Nanobody mutations against Tctex1 domain-containing protein 2

The surface this nanobody covered on Tctex1 domain-containing protein 2, from Oomycota, was mostly beta strand, with valines and aromatic side chains to lie against and charged residues on neighbouring loops and a helix.

Target sequence: MVAPSSLEDMTGIRLHPRLKPTTTKMKHILSQVLQEKLEKNVYQADKSAALTKELTDAIKMQLKAGNYPRFKYIVQVVLGEQRGEGVRMGCRCLWDAGIDCYASETFVNDSLFCVAVAYAVYLY

Starting nanobody: QVQLVESGGGLVQAGGSLRLSCAASESTLVPLLMGWFRQAPGPEREFVATIDWDSGRQYYRNSVKGRFTISRDNAKNTVYLQMNNMKPEDTAVYYCAALYLDLGRSPSFEFYWGQGTQVTVSS

Co-folded model of the target and the binder:
């Protein structure tokens, strides 16, 4: 059972989020997922789209596990080969709402580089 | 958009040192990753060293670890590559590269290359 956090929550009127994710916590999640999935990985052009989706999905899942009510997460991943100019982008979304916070993290080895960005958006 | 300008290339004897600089023009884009690639004769550029702009975390190609050091000066939007104990196989055109985040209406990644600076290591 989740107890009300304030009288505003009990009344259904909420002007500003009281609990929200921090950039530090989001960066930790990004770093952990990138390290787990990429540490021993080698760039394979024919599998890069699937790997990008796997990274995006894992990051979204861990961000949602933080259980911040009314936050939506958008994740973008760039995966590229260190030998050449190939780049793959995992997700790109249009939106009008302001970003409440974002975090980014990188991973690099001899074969590939990856940048992941997570955005937290409060839904009023 | 962003322009990257390399400097510091030249001729050096084996065992010597050079320091490359790459200045990025000011922009509203958010820098994510900046670093160096190199191209010997042939079509492909290879990774040398990269720095995460926010954290300052450094990454190196294995063949240059312990010899090259990447660093940044955030106030000058500049990344440096200190190359020590240089070897003939380090001879290449060195390119600055940077990845930015555009936080406009549709956030996107922007990738930029410099024009390159020649580094030649003689025996």
């Amino acid at each position: 059972m989740v107890a009300p956090s304030s009288l505003e929550d009990m009344t259904g009127i909420r002007l500003h989020p009281r609990l929200k994710p921090t950039t530090t916590k989001m960066k930790h999640i990004l770093s952990q997922v990138l390290q787990e999935k990429l540490e021993k990985n080698v760039y394979q052009a024919d599998k890069s789209a699937a790997l990008t989706k796997e990274l995006t999905d894992a990051i979204k899942m861990q961000l949602k596990a933080g259980n911040y009510p009314r936050f939506k997460y958008i994740v973008q991943v760039v995966l590229g080969e260190q030998r050449g100019e190939g780049v793959r982008m995992g997700c790109r979304c249009l939106w009008d709402a302001g970003i409440d916070c974002y975090a980014s993290e990188t991973f690099v080895n001899d074969s590939l580089f990856c940048v992941a960005v997570a955005y937290a958006v409060y839904l009023y | 958009q962003v322009q990257l300008v390399e400097s510091g290339g030249g001729l050096v004897q084996a065992g010597g040192s050079l320091r490359l600089s790459c200045a990025a023009s000011e922009s509203t884009l958010v820098p994510l990753l900046m670093g160096w690639f190199r191209q010997a004769p042939g079509p492909e550029r290879e990774f040398v060293a990269t720095i995460d702009w926010d954290s300052g975390r450094q990454y190196y190609r294995n063949s240059v670890k312990g010899r090259f050091t990447i660093s940044r000066d955030n106030a000058k939007n500049t990344v440096y590559l200190q190359m020590n104990n240089m070897k003939p196989e380090d001879t290449a055109v060195y390119y600055c590269a940077a990845l930015y985040l555009d936080l406009g209406r549709s956030p996107s990644f922007e990738f930029y290359w410099g024009q390159g600076t020649q580094v030649t290591v003689s025996s």

Every structure here, and every gain, loss or tie, was computed rather than measured. Numbering runs sequentially along each chain and follows no antibody scheme. All mutations were in the binder, and each mutant was built on and compared with the best design so far, called the template.

1. S108->A + F109->Q changed adjacent CDR3 residues. S108 had only grazed target Q76 and R92, while F109 lay against target Q76, V78, M89 and V117. Predicted affinity decreased relative to the template. No reliable bound structure emerged. Trading an aromatic ring for a polar amide on a mostly hydrophobic patch was the likelier cause, though the two mutations were not separated.

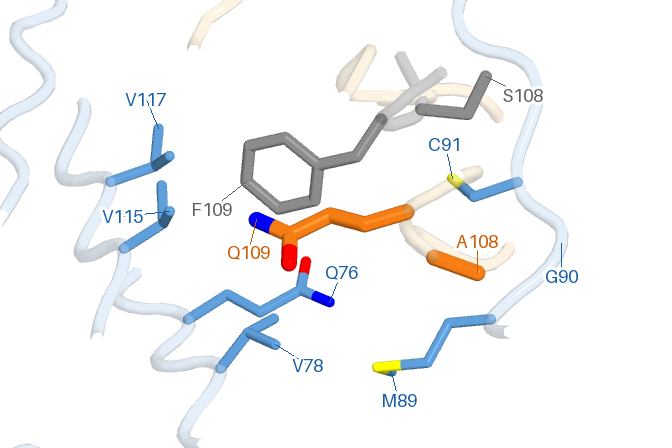
S108->A + F109->Q near target Q76, V78, M89 and V117, with old side chains gray, new ones orange and target residues blue. Only one of the repeated predictions is pictured each time, with dashes for its possible hydrogen bonds; only those that persist from model to model count as bonds in the text.

2. L103->Y + S106->D also fell in CDR3, where L103 rested on target Y102 and S106 brushed target C93 and L94. The computed call was that binding went down. The mutant could not be placed with confidence, so the bulkier ring, the new negative charge or both could have been responsible.

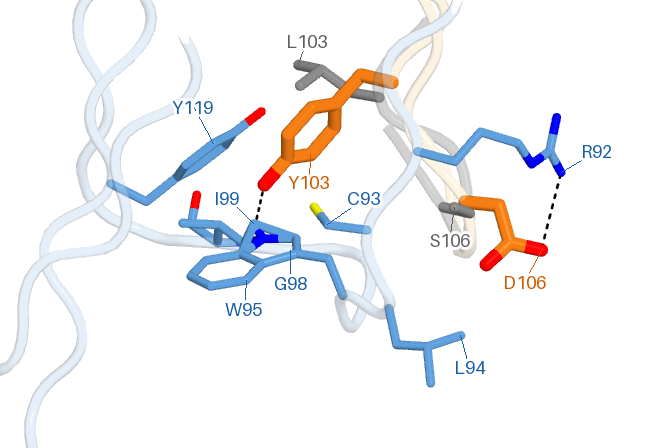
L103->Y + S106->D with target R92, C93, L94, W95 and Y119.

3. L103->W, made alone, put the largest side chain in place of the leucine that met target Y102. The modelled bond with the target was weaker than in the template. There were no trustworthy contacts to inspect, but the result suggested that this spot suited a moderate aliphatic group better than a big ring.

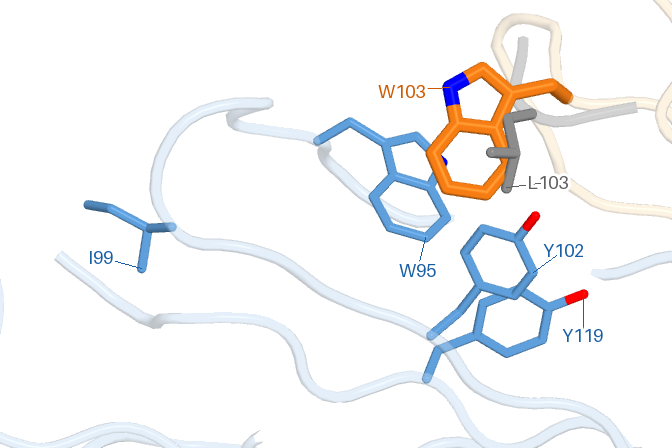
L103->W with target W95, I99, Y102 and Y119.

4. L32->I rearranged a CDR1 side chain that had only skimmed target S104, V115 and V117. Of the two designs, the better predicted binder was the mutant, by a wide margin, and it became the template. I32 settled against target V115, while binder T50 gained contact with target V108 and binder Y59 with target F107. Branching closer to the backbone may have fitted the strand surface more snugly and helped seat CDR2 as well.

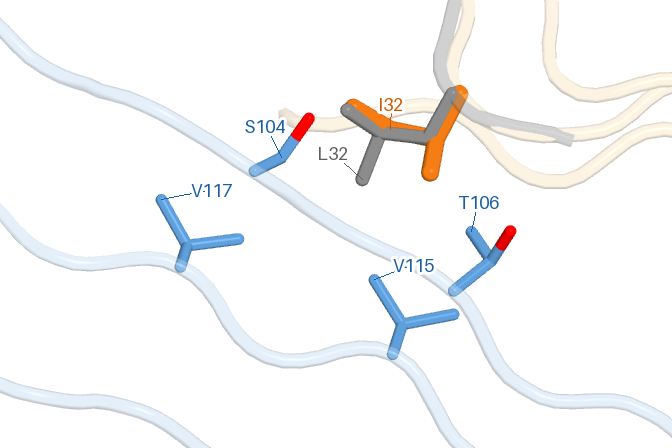
L32->I with target S104, T106, V115 and V117.

5. D54->E + L101->V lengthened a CDR2 acid that formed a salt bridge with target K27 and shortened a CDR3 residue lying on target V117. By the prediction, the pair probably impaired binding severely. No dependable complex was obtained. Both mutations preserved chemical character, so side-chain reach may have mattered at one or both sites.

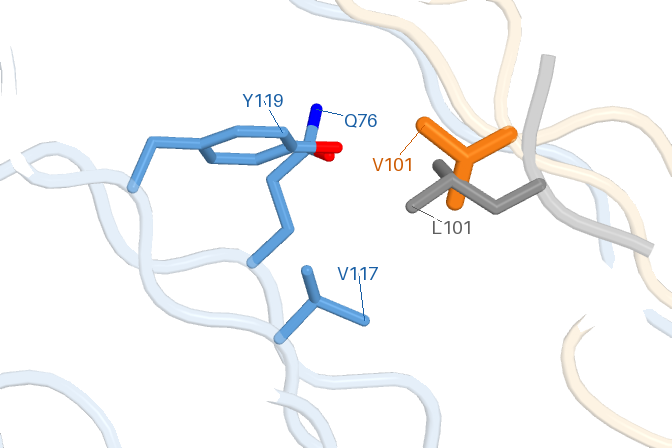
The L101->V part of the pair, with target Q76, V117 and Y119.

6. L103->W was tried again on the template carrying I32, where the leucine touched both Y102 and Y119 of the target. The forecast was that recognition would deteriorate. The tryptophan kept both neighbours and added a hydrogen bond to Y102. Binder R57 also gained a salt bridge with target E105, and binder P107 a backbone hydrogen bond with target C91. These additions did not explain the loss, although accommodating the large ring may have carried a cost.

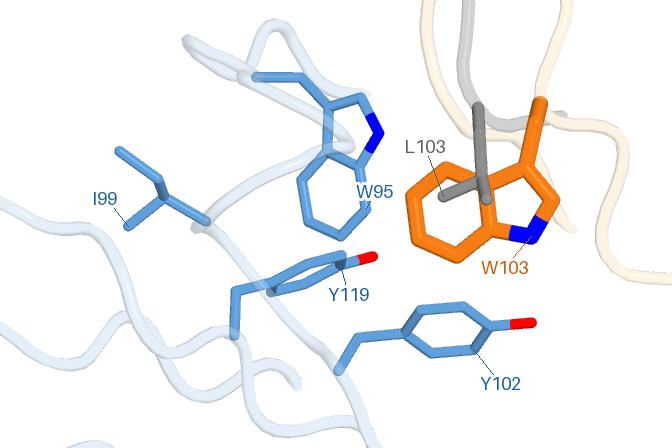
L103->W beside target W95, I99, Y102 and Y119.

7. Y59->D replaced a CDR2 tyrosine that lay across target T106, F107 and V108 and hydrogen-bonded to both the backbone and side chain of T106. Computed affinity fell sharply against the template. D59 retained only the contact with V108, which binder T50 no longer reached. Binder R57 picked up hydrogen bonds to target T106 and a salt bridge with target E105, but these apparently could not replace the tyrosine.

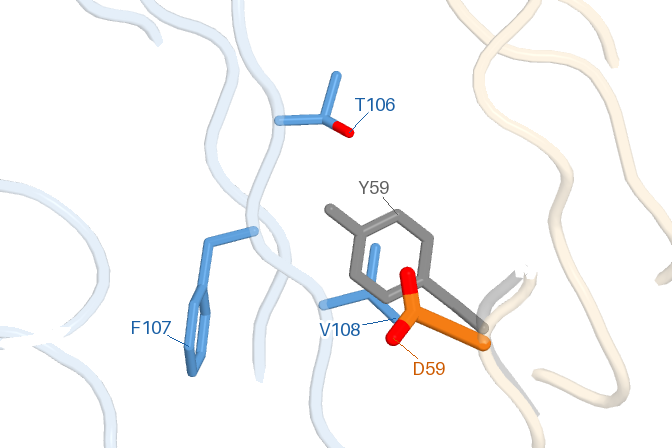
Y59->D with target T106, F107 and V108.

8. T50->V swapped a hydroxyl for a methyl on a CDR2 residue nestled against target V108. Here the prediction was that binding dropped steeply. The binding geometry was left uncertain. Since valine and threonine are nearly the same shape, the hydroxyl probably mattered, perhaps within the nanobody itself, as it had shown no hydrogen bond to the target.

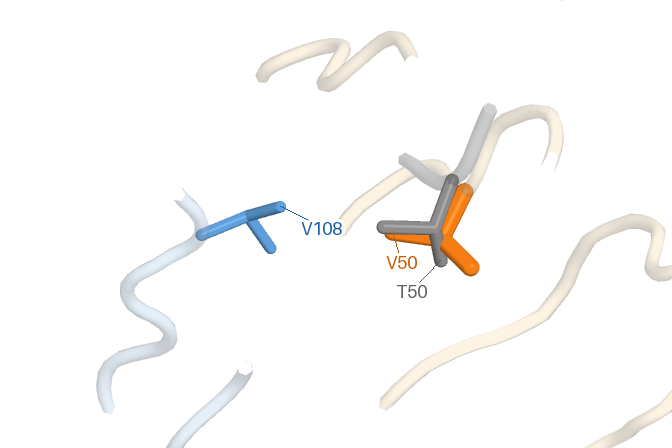
T50->V with target V108.

9. R57->S removed a long, positive CDR2 side chain that had only marginal contact with target S31 and Q35. In this mutant, the predicted association was far weaker than in the template. No convincing arrangement was found, and those faint contacts did not account for so large a loss. The arginine's ability to pair with target E105, seen in mutants 6 and 7, may have contributed.

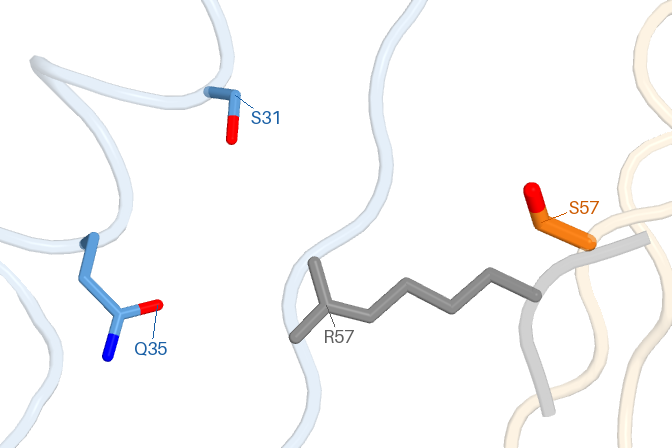
R57->S with target S31 and Q35.

10. Y59->V put a small hydrophobic residue where the tyrosine had spanned target T106 to V108 and hydrogen-bonded to T106. Between template and mutant, the template was expected to bind much better. The mutant had no well-defined placement. Valine presumably lacked both the reach to cover that strand and a polar group to bond with it.

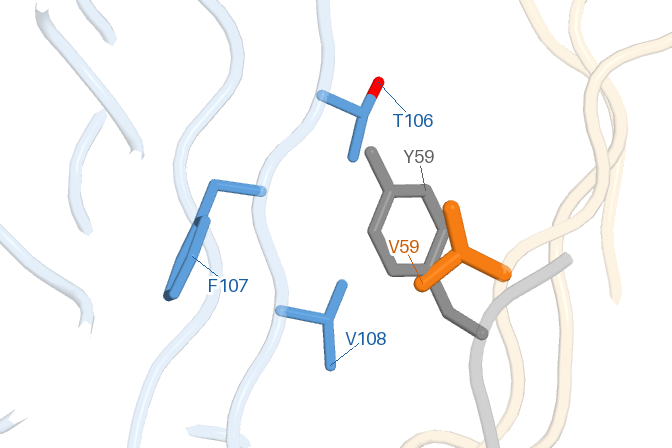
Y59->V with target T106, F107 and V108.

11. Y59->F kept the ring that covered target T106, F107 and V108 and removed the hydroxyl that bonded to T106. This probably harmed binding greatly, according to the calculation. Although the complex could not be modelled reliably, this was the cleanest comparison at the position, and it implied that the ring was insufficient without its hydroxyl.

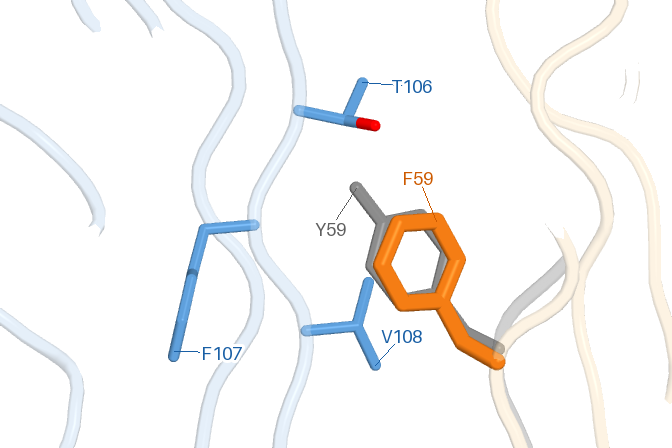
Y59->F with target T106, F107 and V108.

12. G104->S + R105->Q altered a stretch of CDR3 where G104 had no lasting target contact and R105 just reached target C93 and W95. With both made, recognition was predicted to improve, and this mutant became the template. Neither new residue touched the target consistently, so contacts offered no explanation. Replacing glycine may have restrained the loop in a useful shape.

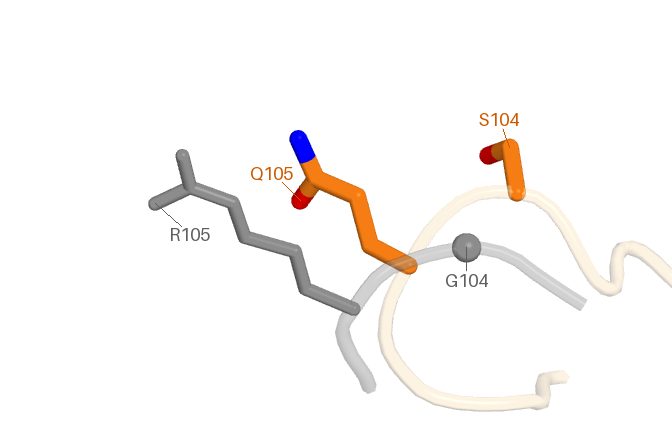
G104->S + R105->Q, with no target residue close enough to draw.

13. S106->P put a rigid residue at a CDR3 position that lightly touched target C93 and L94. Modelled affinity declined from that of the template. The proline leaned on target R92, but binder Y59 lost its close packing against target T106. Constraining the backbone here may have shifted how the rest of the nanobody sat.

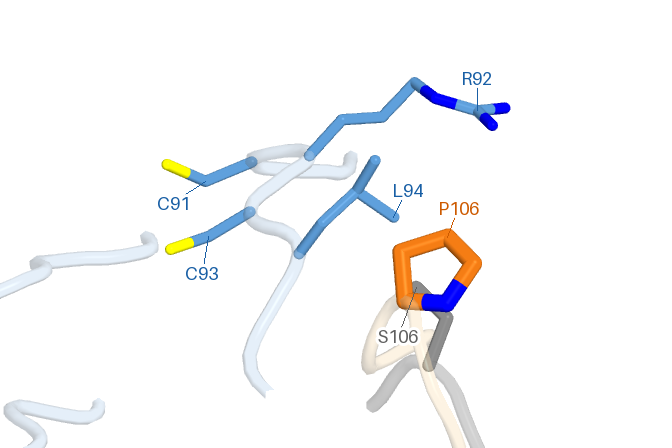
S106->P with target C91, R92, C93 and L94.

14. F111->S replaced a ring late in CDR3 that had made only glancing contact with target V87. The computed verdict was that binding went up, and the mutation was carried forward. S111 sat against V87 and hydrogen-bonded to its backbone through both its own backbone and its hydroxyl. Binder L99 also reached V87 and binder L33 reached target V108, while binder E44 lost some packing with target R83. The smaller residue probably let CDR3 draw close enough to pair with the target strand.

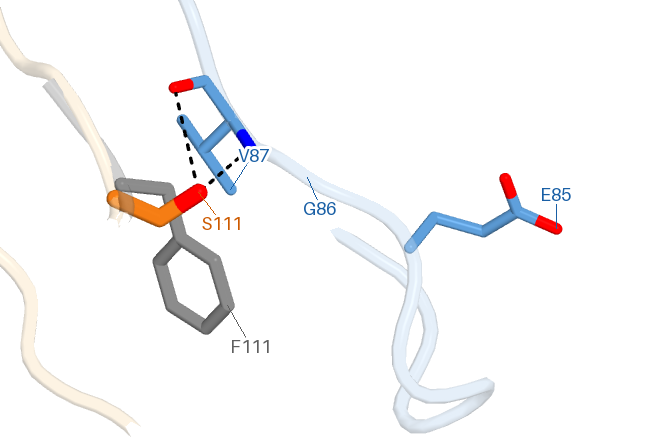
F111->S with target E85, G86 and V87.

15. Q105->R restored the original arginine where glutamine had made no persistent target contact. The mutant's computed hold on the target was about as strong as the template's, so Q105 stayed. R105 grazed target W95, and binder S106 gained a hydrogen bond to the backbone of target C91. The tie suggested that G104->S had supplied the benefit in mutant 12, with the caveat that S111 was now present too.

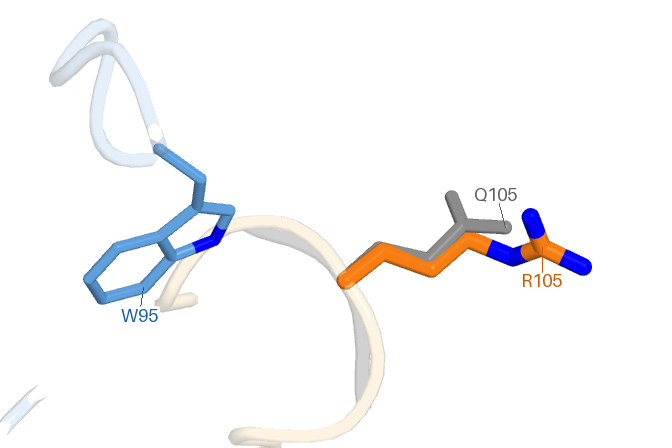
Q105->R with target W95.

16. Y59->H + L101->M changed the tyrosine on target T106, F107 and V108 together with the leucine on target V117. Of the two designs, the template was by far the better predicted binder. H59 touched V108 and hydrogen-bonded to its backbone, but the bonds to T106 were gone. Binder L33 and T50 lost their packing with V108, as did binder D52 with T106, while M101 spread over target Y102, V117 and Y119. Earlier mutants made the missing tyrosine the main suspect, though the methionine was never tested alone.

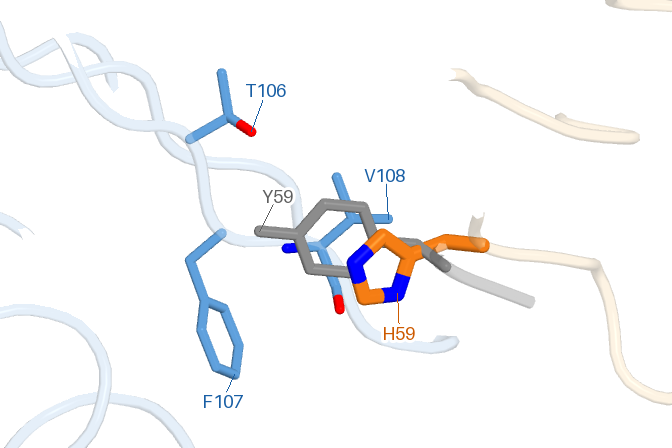
The Y59->H part of the pair, with target T106, F107 and V108.

17. T50->I placed a larger, nonpolar side chain where threonine met target V108. The modelling indicated that this probably impaired binding heavily, and it gave no credible bound arrangement. Crowding was possible, but valine had also fared badly, so the lost hydroxyl was the simpler explanation for both.

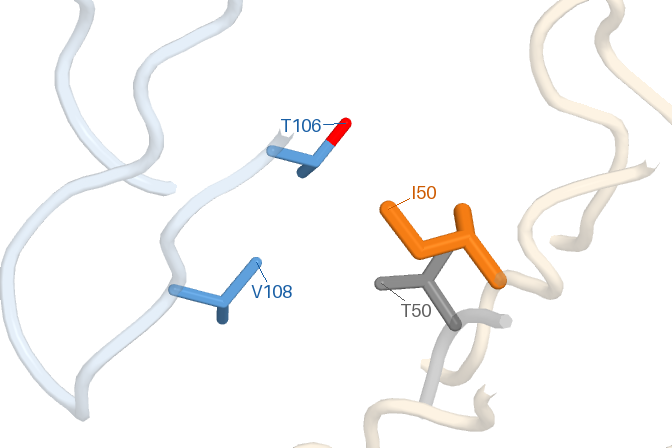
T50->I with target T106 and V108.

18. D52->N neutralized a CDR2 acid that touched and hydrogen-bonded to target T106 while sitting near the like charge of target E105. Recognition was expected to continue about unaltered, and the template was kept. N52 preserved the hydrogen bond but no longer pressed against T106, and binder L33 lost contact with target V108. Any relief of repulsion may have been offset by looser packing.

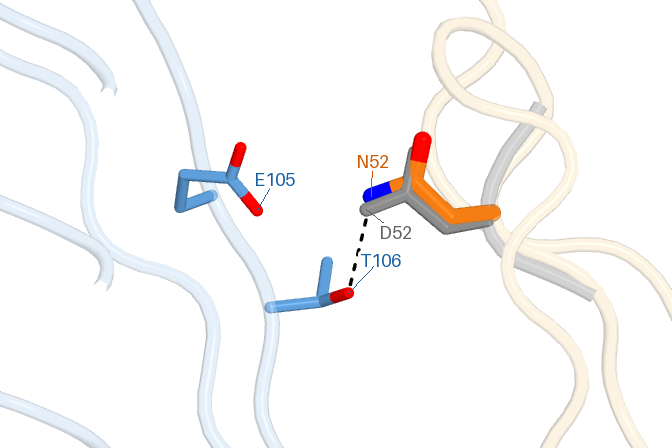
D52->N with target E105 and T106.

The best design overall was mutant 14, carrying L32->I + G104->S + R105->Q + F111->S. It was predicted to bind far better than the start, with a confidently modelled interface.

Final nanobody: QVQLVESGGGLVQAGGSLRLSCAASESTLVPILMGWFRQAPGPEREFVATIDWDSGRQYYRNSVKGRFTISRDNAKNTVYLQMNNMKPEDTAVYYCAALYLDLSQSPSFESYWGQGTQVTVSS

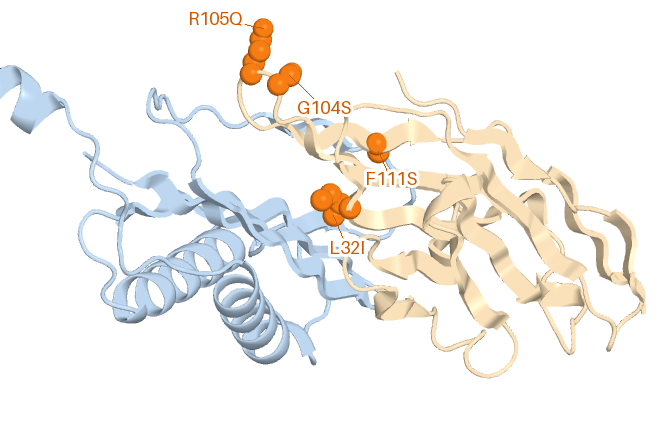
The whole final complex, with the target pale blue, the binder pale orange and side chains that differ from the start as orange spheres.

The predictions favored a binder that held target T106 to V108 with tyrosine at position 59, hydroxyl included, and threonine at 50. They also favored arginine at binder 57, which paired with target E105 in the final design, while 52 accepted either aspartate or asparagine. Isoleucine suited binder 32 against target V115, and a small serine at binder 111 allowed backbone pairing with target V87. Serine at binder 104 probably helped indirectly, and 105 took glutamine or arginine. Binder F109 and L101 on the hydrophobic strand surface, and D54 opposite target K27, looked worth keeping, though each was changed only in a double mutant. The changes to avoid, on these predictions, were large rings at binder 103, proline at 106, nonpolar replacements at 50, and loss of R57 or Y59.